Substitutions in a nanobody against a DeoR/GlpR family regulator

The target is a DeoR/GlpR family DNA-binding transcription regulator from Bacillaceae.

Target sequence: MSKKKEIAQAAIGLLRDDSTIILDSGTTTLEIAKLLRKKQHLTIITNDIKIAAELVDSELKVIVAGGELQNTVGALFGPATEQLLKNVHVDFCFLGAHAVHLDAGLTVPTFAKASIKKLMIEAAETTWLVADSSKFHQISLAKVCDLSEIDGVITDHQITNELEKELKEHLEIIKVDGSGI

Starting nanobody, numbered sequentially along the chain: QVQLVESGGGLVQAGGSLRLSCAASGRTFRIYAMGWFRQAPGKEREFVAAIYRKHGTTYYADSVKGRFTISRDNAKNTVYLQMNSLKPEDTAVYYCAAIVTPRGDYYPPESYDYWGQGTQVTVSS

All structures and changes in binding described here are computed predictions, not measurements.

Carrying Y32→V + Y59→F, the binder is predicted to bind better than the starting design. In CDR1, Y32 packs against the target's T126 and hydrogen bonds to it, whereas the short valine only grazes it. In CDR2, position 59 loses its hydroxyl and its hydrogen bonds to target R16 and D91, leaving a ring that rests on R16. CDR3 contacts shift too: T101 gains target W128 and E172, while P102 gains L14 but loses D151, E172 and a backbone bond to W128. This step cannot separate the two substitutions, and both go into the working design.

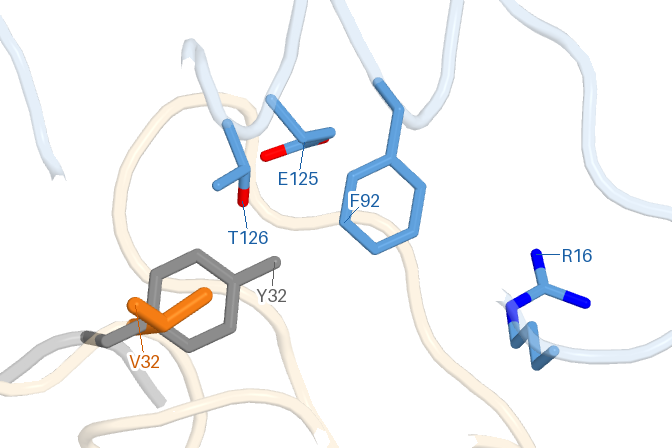
Y32→V near target R16, F92, E125 and T126, with the old side chain gray, the new one orange and target residues blue. Here and below, any dashes link polar atoms that lie close in one sampled model; a bond that most other predictions lack is treated as absent in the text.

With Y52→L in CDR2, the binder is probably weaker than the working design. Leucine packs on target E125 as tyrosine does, but the binder's F59, T101 and P102 lose their contacts with R16, W128 and L14, respectively. A broad, flat ring may seat the nanobody better than a branched side chain.

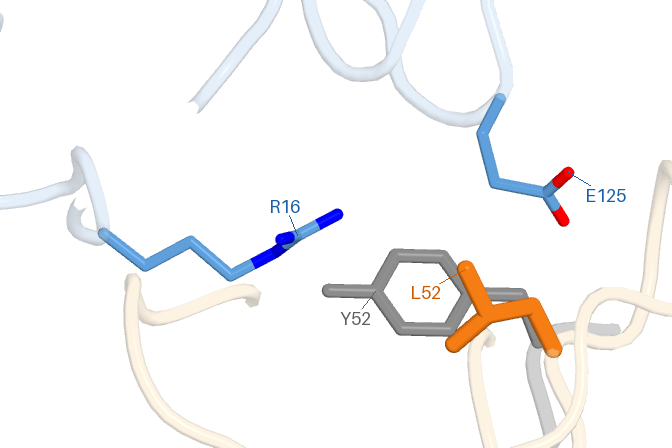
Y52→L beside target R16 and E125.

Modelling places Y52→W about level with the working design. Tryptophan keeps the packing on target E125, although the binder's F59 slips off R16. This suggests that an aromatic face matters more here than the tyrosine hydroxyl. With nothing gained, Y52 stays.

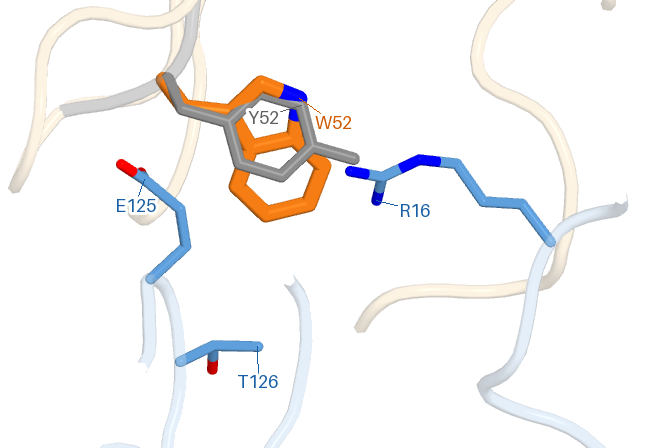
Y52→W with target R16, E125 and T126.

Once G104→N + Y106→G is introduced in CDR3, the predicted interaction weakens sharply. In the working design, G104 makes backbone hydrogen bonds to target G13 and L14, and Y106 lies against R16. The variant has no reliable placement on the target, so its contacts are unknown. Crowding at 104 and the missing ring at 106 could each contribute.

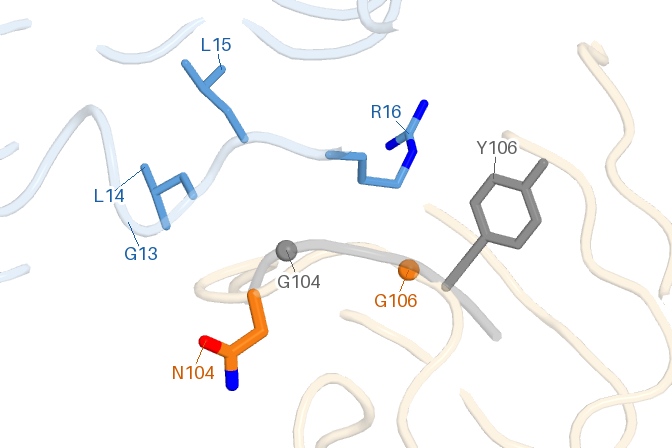
G104→N + Y106→G near target G13, L14, L15 and R16.

In the calculations, G104→V alone appears to compromise binding severely, and no dependable complex emerges. Having no side chain, glycine can bring its backbone right up to target G13 and L14. Valine branches close to the backbone and probably obstructs that approach.

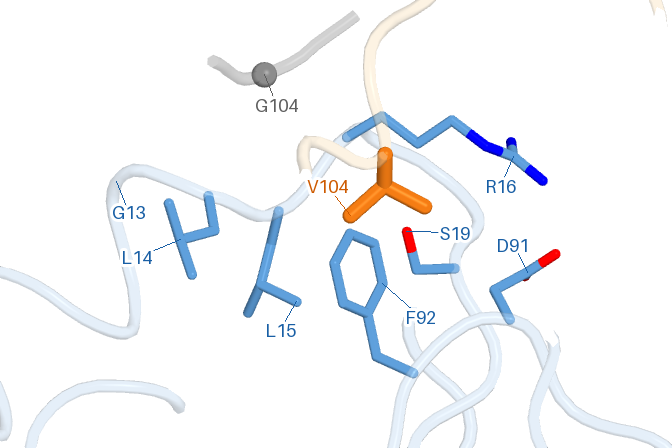
G104→V laid onto the earlier design's pose, with target G13, L14, L15, R16 and F92.

Against the target, the Y52→R + H55→K form is expected to perform far worse than the working design. Both original CDR2 residues pack on target E125, and H55 also hydrogen bonds to the backbone of E122 and, through its own backbone, to E125. Positive charges might seem suited to these glutamates, yet the modelled binder finds no convincing position. Flexible chains may be poor replacements for rings here, though neither substitution can be blamed individually.

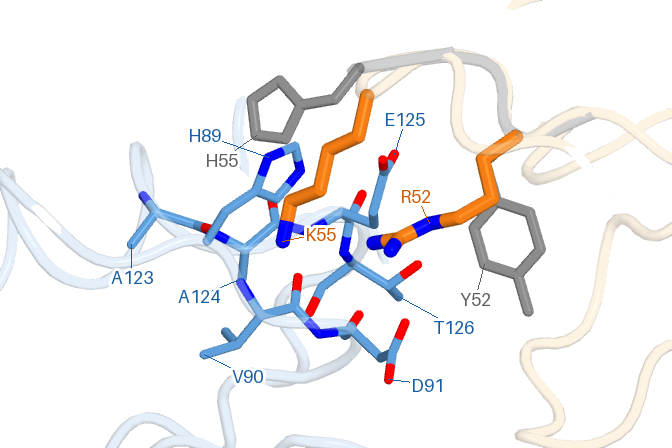
Y52→R + H55→K laid onto the earlier design's pose, near target H89, A123, A124 and E125.

Carrying G104→A, the binder is impaired in predicted binding relative to the working design. Alanine keeps the backbone bond to target L14, loses the one to G13, gains one to R16 and packs on L15 and F92. Meanwhile, the binder's P102 leaves L14 and F92 for T126 and W128, and F59 leaves R16. Even a methyl group seems to displace the loop, and the new contacts do not make up for it.

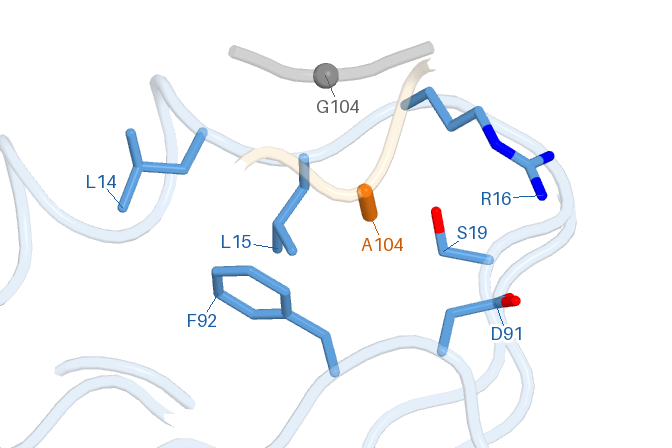
G104→A with the old binder laid onto the new pose, near target L14, L15, R16 and F92.

With R53→D + Y106→R, the binder is probably much weaker than the working design, and its placement becomes uncertain. R53 in CDR2 forms a salt bridge with target D151, and Y106 packs on target R16. Each substitution would bring like charges together, so repulsion at either site is a plausible cause.

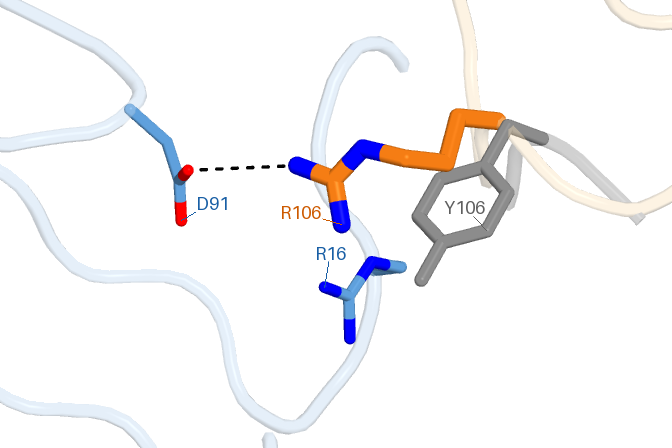
Y106→R beside target R16 and D91.

The computed ranking puts V32→Y below the working design. The restored tyrosine regains its packing and hydrogen bond with target T126, and the binder's P102 and R103 pick up contacts. However, R27 loses its salt bridge to target E169, V100 leaves E172 and T101 leaves W128. This reversal isolates position 32: with F59 present, valine is preferred, perhaps because it lets neighboring residues settle against the target.

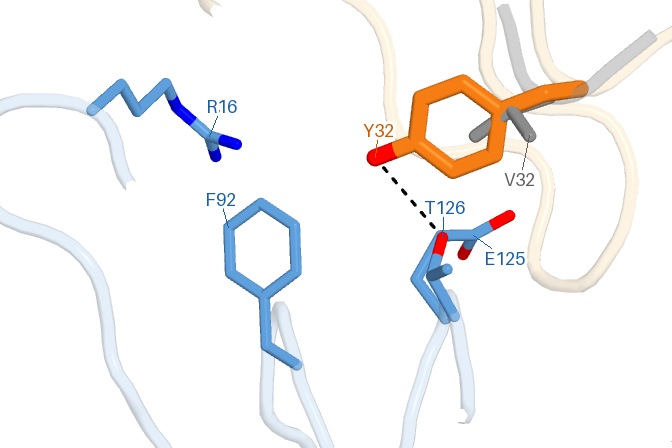
V32→Y near target R16, F92, E125 and T126.

Once H55→S + T57→D is introduced in CDR2, the modelled interaction weakens greatly, leaving no trustworthy complex. Serine offers much less surface than histidine for packing on target E125. Aspartate replaces a threonine that hydrogen bonds to the same glutamate, and would probably repel it. Either could account for the loss.

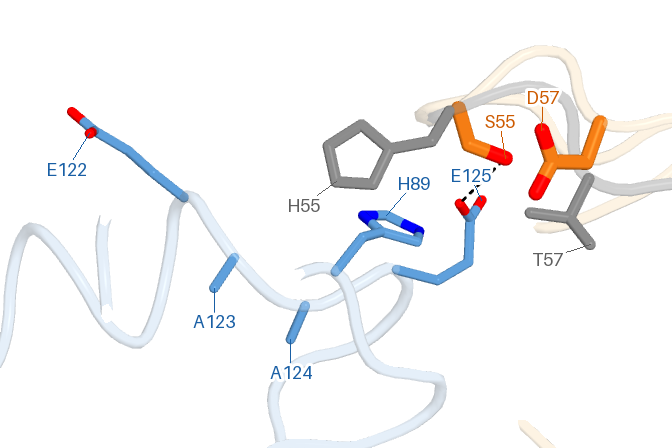
H55→S + T57→D near target H89, E122, A123, A124 and E125.

According to the predictions, Y52→D appears to damage binding badly, and the binder has no well-defined position. A ring that packs on target E125 gives way to a short acid, which likely combines lost packing with repulsion. That fits the preference for aromatics seen with leucine and tryptophan.

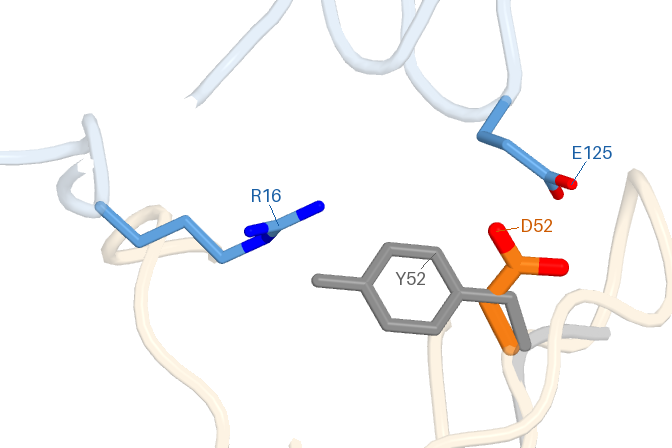
Y52→D laid onto the earlier design's pose, beside target R16 and E125.

Against the target, the V32→Y + P102→L form is predicted to do far worse than the working design, with no credible binding arrangement. V32 only brushes target T126, while P102 in CDR3 nestles against the hydrophobic L14, F92 and W128. Tyrosine at 32 costs less on its own, so losing proline probably adds to the damage. Leucine is hydrophobic too, but lacks the compact ring that restrains the backbone.

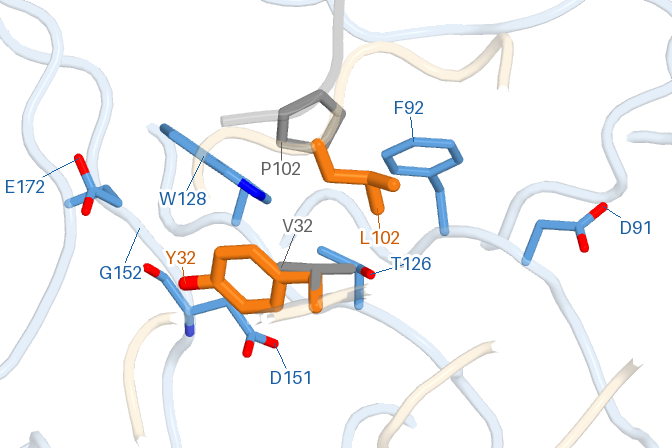
V32→Y + P102→L laid onto the earlier design's pose, near target F92, T126, W128, D151 and E172.

Carrying F59→S + T101→L, the binder is expected to bind less well than the working design. Serine gives up the packing on target R16 and makes no lasting contact. Leucine keeps threonine's contact with target W128 and reaches I174, but cannot hydrogen bond to E172. The binder's P102 also loses L14, and G104 its bond to G13. How the cost divides between the substitutions is unclear.

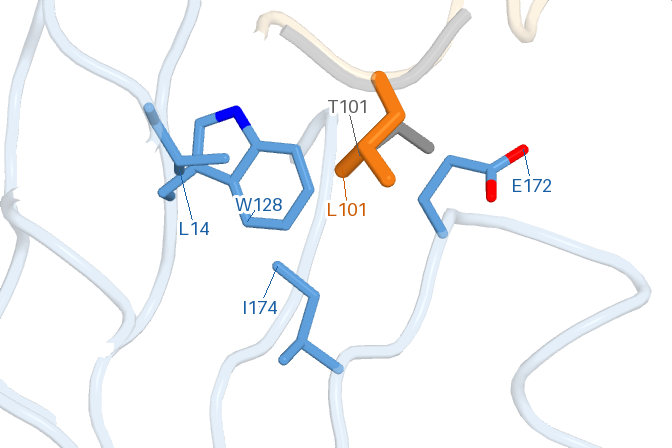
T101→L with target L14, W128, E172 and I174.

With H55→F, the binder is probably much stronger than the working design. Phenylalanine gives up histidine's hydrogen bond to the backbone of target E122 but keeps both the packing and the backbone bond with E125. It also packs on H89, A123 and A124, and in CDR3 the binder's D105 gains contact with target D17. The larger, nonpolar ring seems to cover this alanine-containing patch better, outweighing the lost bond. F55 joins the working design.

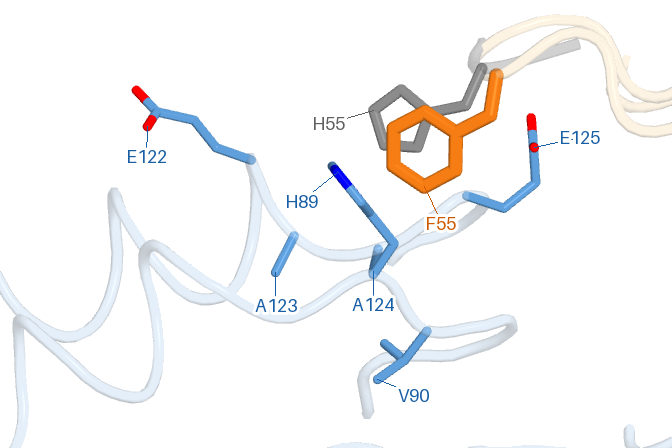
H55→F among target H89, V90, E122, A123, A124 and E125.

Modelling places F59→L below this updated working design. Phenylalanine now has only marginal contact with target R16, and leucine has no consistent contact at all. So small a difference does not readily explain the decline, and F59 stays.

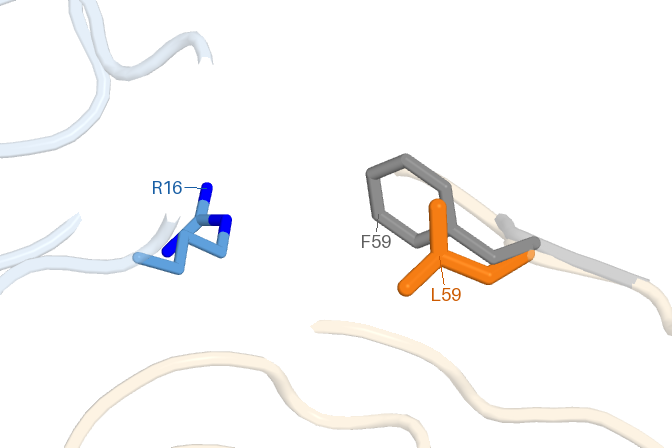
F59→L beside target R16.

The best design overall carries Y32→V + H55→F + Y59→F. It is predicted to bind far better than the starting nanobody, with a confidently modelled interface.

Final sequence: QVQLVESGGGLVQAGGSLRLSCAASGRTFRIVAMGWFRQAPGKEREFVAAIYRKFGTTFYADSVKGRFTISRDNAKNTVYLQMNSLKPEDTAVYYCAAIVTPRGDYYPPESYDYWGQGTQVTVSS

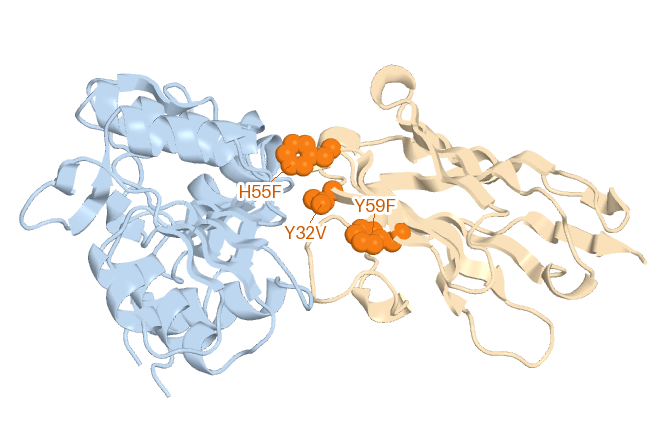
The final complex, with the target pale blue, the binder pale orange and side chains that differ from the start as orange spheres.

For this target, the predictions favor aromatic rings in CDR2 around the target's E125: tyrosine or tryptophan at binder position 52, and phenylalanine at 55, which also covers H89, A123 and A124. Between them, the binder's K54 hydrogen bonds to the target backbone. Phenylalanine is also preferred to leucine at 59, despite little direct contact.

In CDR3, they favor glycine at 104 against the backbone of target L14, and support keeping P102 on L14, F92 and W128, T101 on W128 and Y106 on R16, although those three binder residues were changed only in paired substitutions. In CDR1, valine beats tyrosine at 32, while the unchanged R27 and R30 form salt bridges with target E169 and E172.

The predictions argue against added bulk at binder position 104 and against leucine or aspartate at 52. Less directly, they discourage placing like charges opposite target R16, E125 or D151, and trading CDR2's rings for flexible positive side chains. They also suggest that a hydrogen bond is worth giving up when the replacement fits the surface better.